User: A glutamate on a helix of a Brucella transcriptional regulator sits against a nanobody's CDR3 loop, which both packs on it and hydrogen bonds to it. Here are the sequences, each numbered sequentially rather than by an antibody scheme.

Target: MRDNTTKFHDILTRYKQVMAEVEQLTLTGRQIKFVRNELGESQMAFAERIGSTQVSVFRAEEKKEKLCTGLIVLTCLAAAEELGFDIPSDETLRDPVGE

Starting nanobody: QVQLVESGGGLVQAGGSLRLSCAASGRTFNGIIMGWFRQAPGKEREIVGAIIGRGGSTYYADSVRGRVTISRDYAQNTVYLQMNSLKPEDTAVYYCAALSLRSLGLPPTEANVRYWGQGTQVTVSS

The two are predicted to dock like this:
Amino acid sequence: MRDNTTKFHDILTRYKQVMAEVEQLTLTGRQIKFVRNELGESQMAFAERIGSTQVSVFRAEEKKEKLCTGLIVLTCLAAAEELGFDIPSDETLRDPVGE
Amino acid sequence: QVQLVESGGGLVQAGGSLRLSCAASGRTFNGIIMGWFRQAPGKEREIVGAIIGRGGSTYYADSVRGRVTISRDYAQNTVYLQMNSLKPEDTAVYYCAALSLRSLGLPPTEANVRYWGQGTQVTVSS
Repeated sequence: MRDNTTKFHDILTRYKQVMAEVEQLTLTGRQIKFVRNELGESQMAFAERIGSTQVSVFRAEEKKEKLCTGLIVLTCLAAAEELGFDIPSDETLRDPVGE
Repeated sequence: QVQLVESGGGLVQAGGSLRLSCAASGRTFNGIIMGWFRQAPGKEREIVGAIIGRGGSTYYADSVRGRVTISRDYAQNTVYLQMNSLKPEDTAVYYCAALSLRSLGLPPTEANVRYWGQGTQVTVSS
């Protein structure tokens, strides 16, 4: 049986690594908006789901082609993966005219 | 569906260098976590390394640590594997892979792969 102190240190090490890796996750504002629309949620409903505010979701989506980070990005990536849809490239979302 | 296409494989002398590229189709984001695997003749496919997000976090298998670098051009939806100081035992088919978020914090395995590329042959001669 492994020592509980060793198991605790291993768990903490992994969580620290996960946190550092999550900081590397990015989506553009357009990609975030795409995911929210795929979920069929208003900005307010989506914000409530992630413990945020409508203003914060609005600001993230208004970044358009610029990169976002944080919980909103992780949530979008997790939703796409778990619900089984692909997120389009930002270039695909850049010109909605004709779609 | 994400389509991954590797390029840059070939024959190289021991001690040499080679850079592999992996491009995704232009309409689909290639994946937030990307990895390289390889399968040598008669062996099971194994992780080479992975890159998370915009590239501040990477993973490398012990067998290649210090000799390979994974990088990506996020805007061009392309991932690279730079291999240096190549040895005959690096001879394998190299595969690009899009990895699940479930690999966060852990060495990636084949169970974490969502999409595979077709593979590209690397042959290292003595």

What holds this pair together?

Reply: That glutamate is target E81. CDR3 also reaches target R14, E21 and E82, CDR2 lies by E21 and Q24, and CDR1 pairs with the backbone of I87 and S89. Nothing here is measured: every structure and effect is a prediction. Each variant is compared with the parent, the best design up to that point.

User: Binder L104 in CDR3 packs on target E21, and its backbone hydrogen bonds to R14. What does L104→Y do?

Reply: The variant is predicted to bind far worse, with no reliable bound structure. The ring may be too bulky for this spot against the target helix.

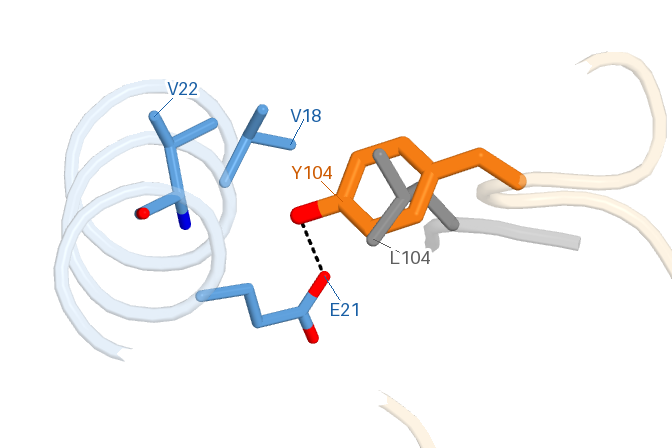
L104→Y near target V18, E21 and V22, with the old side chain gray, the new one orange and the target blue. The close-ups each come from a single predicted structure, whose polar contacts are dashed; the discussion ignores those that don't recur across predictions.

User: In CDR3, L101 lies on target L77, A78 and E81, and L106 on R14. What about L101→Y with L106→R?

Reply: Predicted affinity rises, and this becomes the parent. Y101 keeps the backbone hydrogen bond to target E81, reaches L74 and hydrogen bonds to E82. R106 rests on target R14 despite their like charges. Elsewhere, binder I33 picks up target L25, and binder R114 forms a salt bridge with E81. Tyrosine plausibly suits a helix face mixing nonpolar and acidic groups, though neither substitution is isolated.

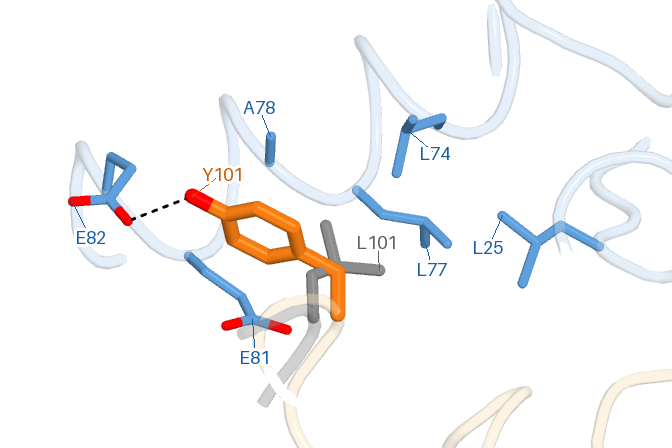
L101→Y beside target L74, L77, A78, E81 and E82.

User: In CDR1, F29 packs on target I87 and pairs with its backbone, while N30 has no lasting contact. And F29→T with N30→S?

Reply: This is expected to be a stronger binder, so both carry forward. T29 keeps the same contacts, and S30 also stays free. Binder Y74 gains packing on target L67, while binder R114 loses a salt bridge to D86. These contacts do not clearly explain the gain.

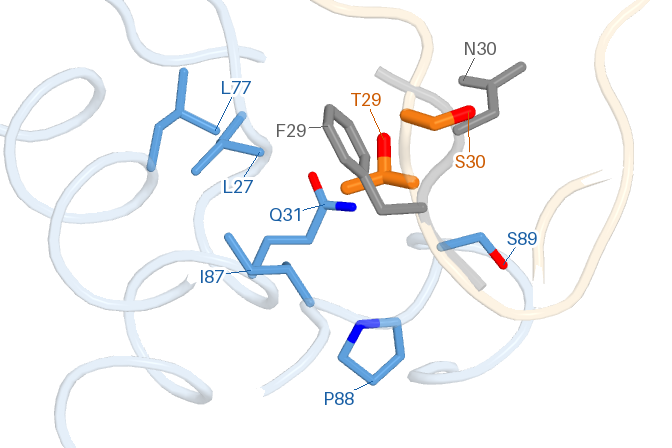
F29→T and N30→S near target I87, P88 and S89.

User: I32 in CDR1 covers target L25 and L77, and S100 in CDR3 hydrogen bonds to E81. How do I32→D and S100→R fare?

Reply: Predicted affinity falls sharply, and no dependable complex emerges. Burying a carboxylate against leucines is probably costly, and arginine may not fit where serine does. Either could be responsible.

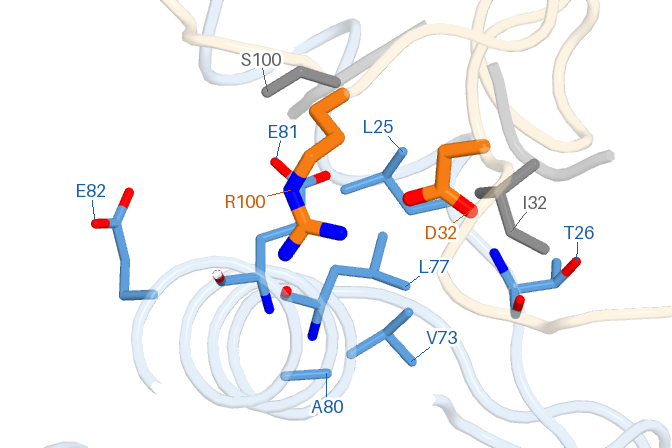
I32→D and S100→R laid onto the parent's pose, near target L25, L77 and E81.

User: R27 in CDR1 hydrogen bonds through its backbone to target S89 and T92, and I52 in CDR2 packs on E21. What follows from R27→K with I52→V?

Reply: Predicted binding is about the same, so the parent stays. K27 keeps both bonds, as suits contacts made by the main chain. V52 touches target E21, Q24 and L25, apparently an adequate stand-in for isoleucine.

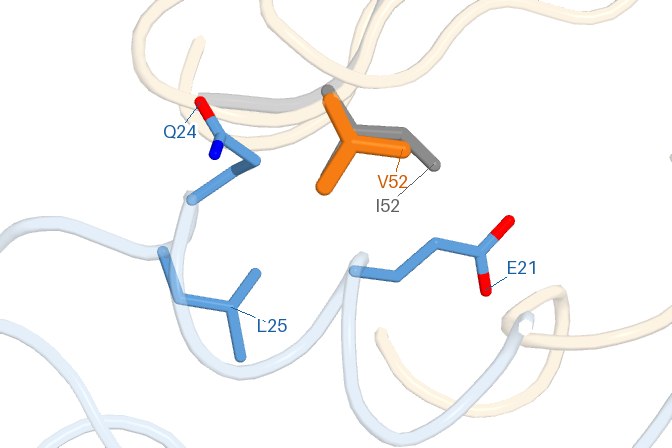
I52→V beside target E21, Q24 and L25.

User: G26 in CDR1 only grazes target S89, and R102 in CDR3 forms a salt bridge with E82. What about G26→P with R102→P?

Reply: The variant is expected to be a much weaker binder, and its placement on the target is uncertain. Proline cannot form that salt bridge, and it could distort either loop. The two effects cannot be separated.

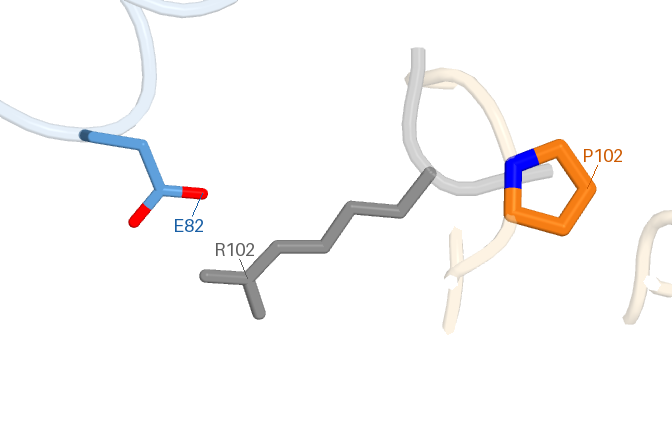
R102→P laid onto the parent's pose, near target E82.

User: G53 in CDR2 brushes target Q24 and L25, while Y101 in CDR3 spans L74, A78, E81 and E82. What do G53→T and Y101→L do?

Reply: Together they are predicted to bind far worse. L101 regains its original contacts but gives up target L74 and E82. T53 finds no steady partner, and binder I32 and I33 come off target L25. Both the missing tyrosine and crowding at position 53 may contribute.

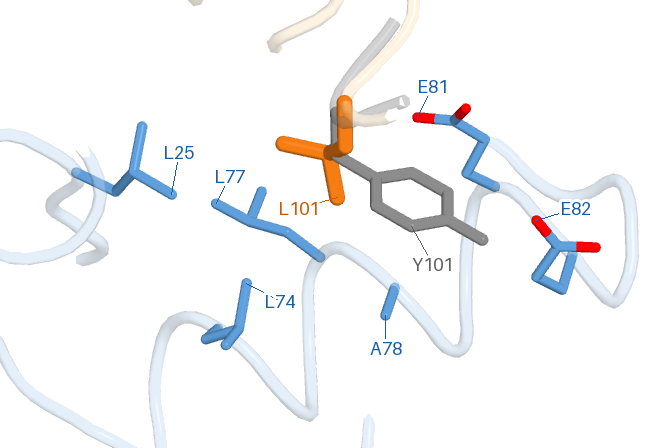
Y101→L beside target L74, L77, A78, E81 and E82.

User: The backbone of G105 in CDR3 hydrogen bonds to target R14 and E21. What is the effect of G105→S?

Reply: Predicted affinity drops steeply, and the variant has no trustworthy bound arrangement. Glycine can approach a surface closely and adopt backbone angles that strain other residues. Even a serine side chain may therefore be enough to push this turn off the target helix.

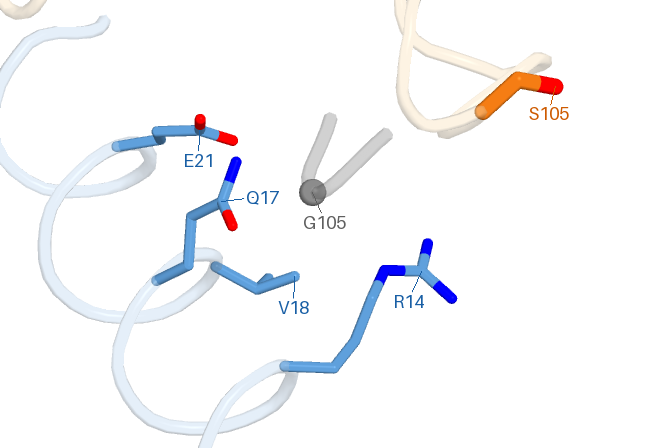
G105→S laid onto the parent's pose, near target R14, Q17, V18 and E21.

User: What happens with I32→P in CDR1, where the isoleucine rests on target L25 and L77?

Reply: It is predicted to bind better and becomes the parent. P32 keeps both leucines and adds target T26. Binder G26 gains a backbone hydrogen bond to target S89 and binder L104 reaches L25, although binder R54 lets go of Q24 and T26. The compact, nonpolar ring likely fits this patch and steadies CDR1.

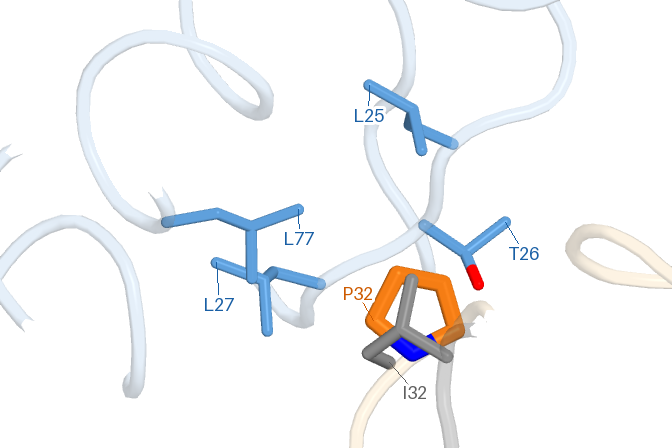
I32→P beside target L25, T26, L27 and L77.

User: S57 in CDR2 lies against target Q24, and R114 in CDR3 packs on E81 and forms a salt bridge with it. How about S57→N with R114→K?

Reply: Predicted affinity holds level, and neither substitution is kept. N57 touches target E21 as well as Q24, and K114 preserves both the packing and the salt bridge. Either long, positive side chain seems able to serve E81.

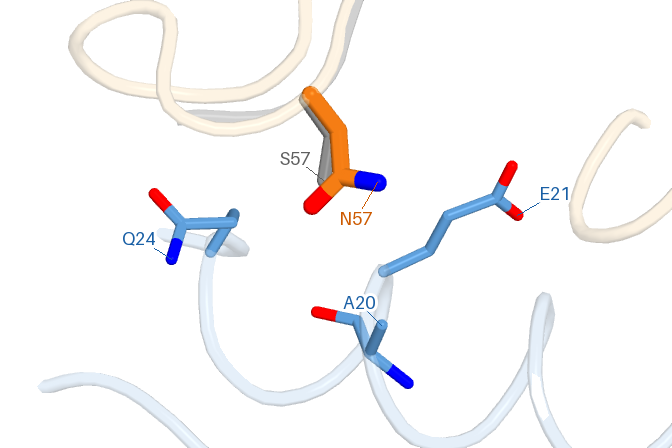
S57→N beside target A20, E21 and Q24.

User: I52 in CDR2 now contacts target E21, Q24 and L25, and R102 in CDR3 still pairs with E82. What comes of I52→H and R102→K?

Reply: The variant is expected to bind about as well as the parent, which remains in place. K102 maintains the salt bridge. H52 touches only target E21, but binder R54 returns to Q24 and T26, and binder S57 to E21. CDR2 appears able to trade one set of contacts for another at little cost.

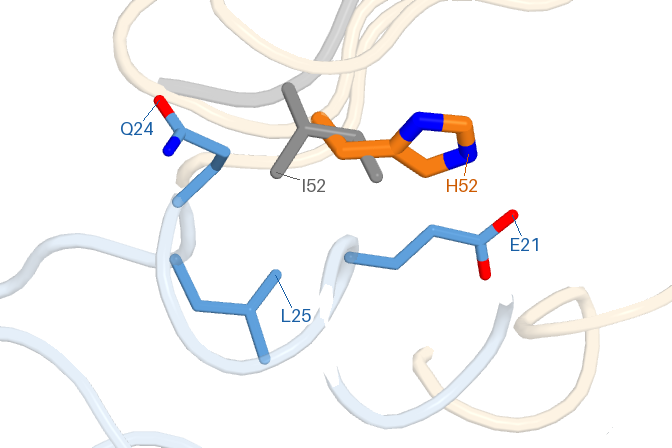
I52→H beside target E21, Q24 and L25.

User: G26 in CDR1 makes a backbone hydrogen bond to target S89. What does G26→I do?

Reply: It is predicted to bind much worse. I26 keeps that bond, and its side chain adds no contact. Binder P32 loses target T26 and binder I52 loses Q24 and L25, while binder Q1 and R114 gain bonds to D86. The cause is not plain from these contacts, but a branched residue may bend CDR1 in a way that shifts the whole nanobody.

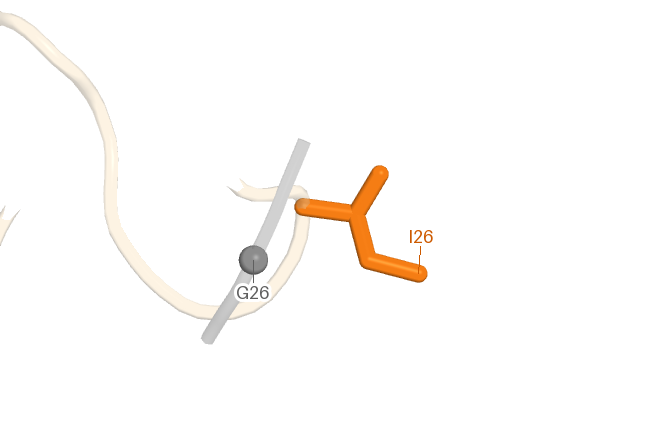
G26→I, with no target residue near enough to be drawn.

User: R106 in CDR3 rests on target R14, one positive charge beside another. And R106→N?

Reply: Predicted binding is essentially unchanged, so R106 stays. N106 removes the like-charge pairing and hydrogen bonds to R14, perhaps only making up for the lost packing. Since arginine is dispensable here, the earlier gain from L101→Y with L106→R more likely comes from the tyrosine, though that remains an inference.

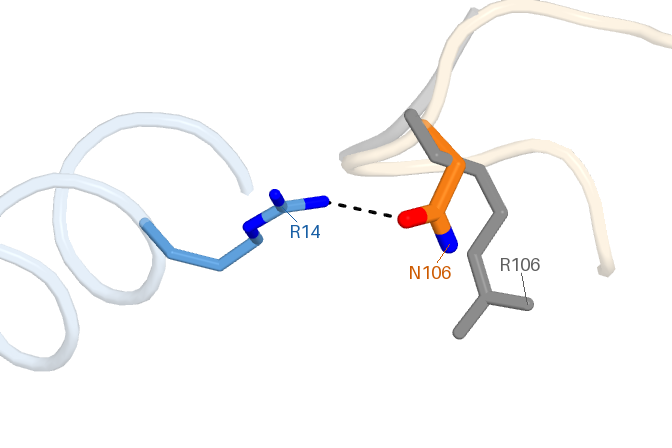
R106→N beside target R14.

User: R54 in CDR2 leans on target L67. What about R54→N?

Reply: There is no real change in predicted affinity, and the parent is retained. N54 has no persistent contact, and binder G56 loses its backbone hydrogen bond to target Q24. Those interactions probably contribute little.

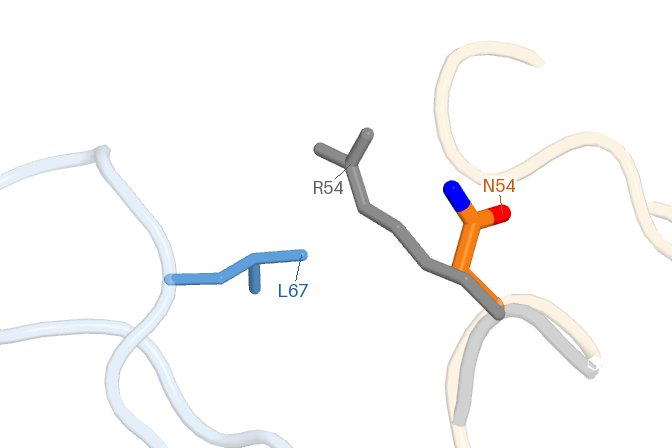
R54→N near target L67.

User: L104 in CDR3 now packs on target E21 and L25, with its backbone bonded to R14. How does L104→F fare?

Reply: This is expected to be a far weaker binder. F104 keeps the backbone bond and touches more of the helix, namely V18, E21, V22 and L25. However, binder G26 loses target S89, P32 loses T26 and I33 loses L25. The ring may prop the nanobody away from its other contacts, which would fit the tyrosine result too.

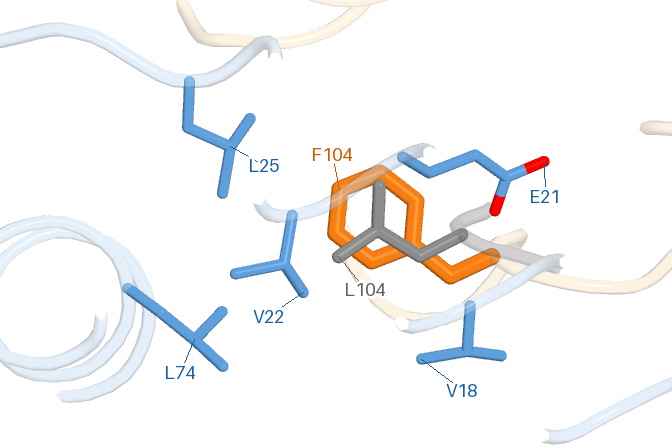
L104→F beside target V18, E21, V22, L25 and L74.

User: P32 in CDR1 sits on target L25, T26 and L77, and S57 in CDR2 on Q24. What do P32→F and S57→N give?

Reply: Predicted affinity falls a long way. N57 again touches target E21 and Q24, but F32 makes no stable contact. Binder G26, T29 and I33 also lose interactions with target S89, I87 and L25, respectively. Because S57→N appears in an earlier variant without harm, phenylalanine is the likelier cause, presumably being too large for the patch.

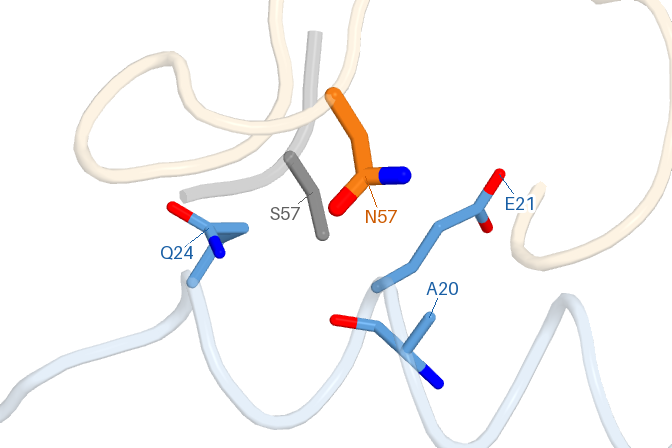
S57→N near target A20, E21 and Q24.

User: G53 in CDR2 just skims target Q24 and T26, and L104 in CDR3 contacts R14, E21 and L25. What about G53→R with L104→V?

Reply: The variant is predicted to bind worse. R53 packs on target T26, while binder P32 loses that residue and binder G56 loses its bond to Q24. V104 touches target V18 and L25 but no longer holds R14 or E21. Valine may be too short, or arginine may displace its neighbours, and this pair cannot tell us which.

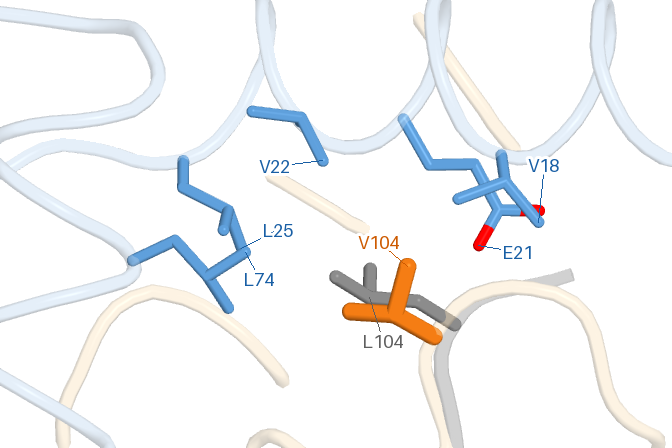
L104→V beside target V18, E21, V22, L25 and L74.

User: Which design is best overall, and what does this target want from a binder?

Reply: The best carries F29→T, N30→S, I32→P, L101→Y and L106→R. It is predicted to bind far better than the starting nanobody, and its interface is modelled with confidence.

Final nanobody: QVQLVESGGGLVQAGGSLRLSCAASGRTTSGPIMGWFRQAPGKEREIVGAIIGRGGSTYYADSVRGRVTISRDYAQNTVYLQMNSLKPEDTAVYYCAALSYRSLGRPPTEANVRYWGQGTQVTVSS

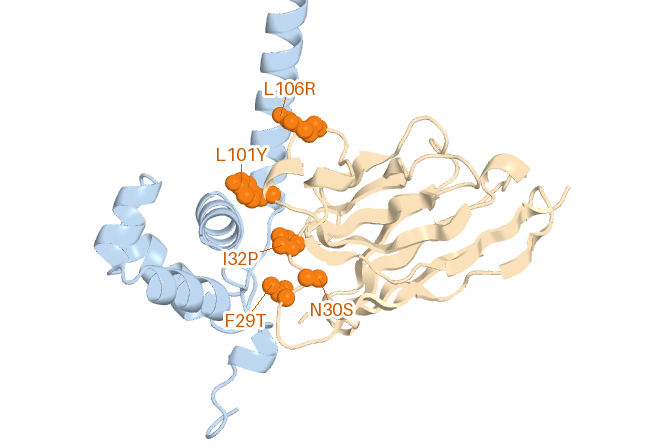
The final complex, with the target pale blue, the binder pale orange and the side chains that differ from the start as orange spheres.

The predictions favor a close fit in CDR3. Tyrosine at binder position 101 covers target L74, L77 and A78 while hydrogen bonding to E81 and E82. Around it, S100 bonds to E81, and either arginine or lysine at 102 and 114 pairs with the two glutamates. Against target R14 and E21, leucine is favored at 104 and glycine at 105.

In CDR1, the predictions favor a compact, nonpolar residue at 32 over target L25 and L77, with proline the best tried. Glycine at 26 and backbone pairing through 27 and 29 hold the loop along target I87 to S89. Binder positions 52, 54, 57 and 106 look more forgiving.

The substitutions to avoid are aromatic rings at 104, serine at 105 and isoleucine at 26, each predicted to weaken binding greatly on its own. Phenylalanine or aspartate at 32, a side chain at 53, arginine at 100, proline at 26 or 102 and valine at 104 are also suspect, though each appears only alongside another substitution.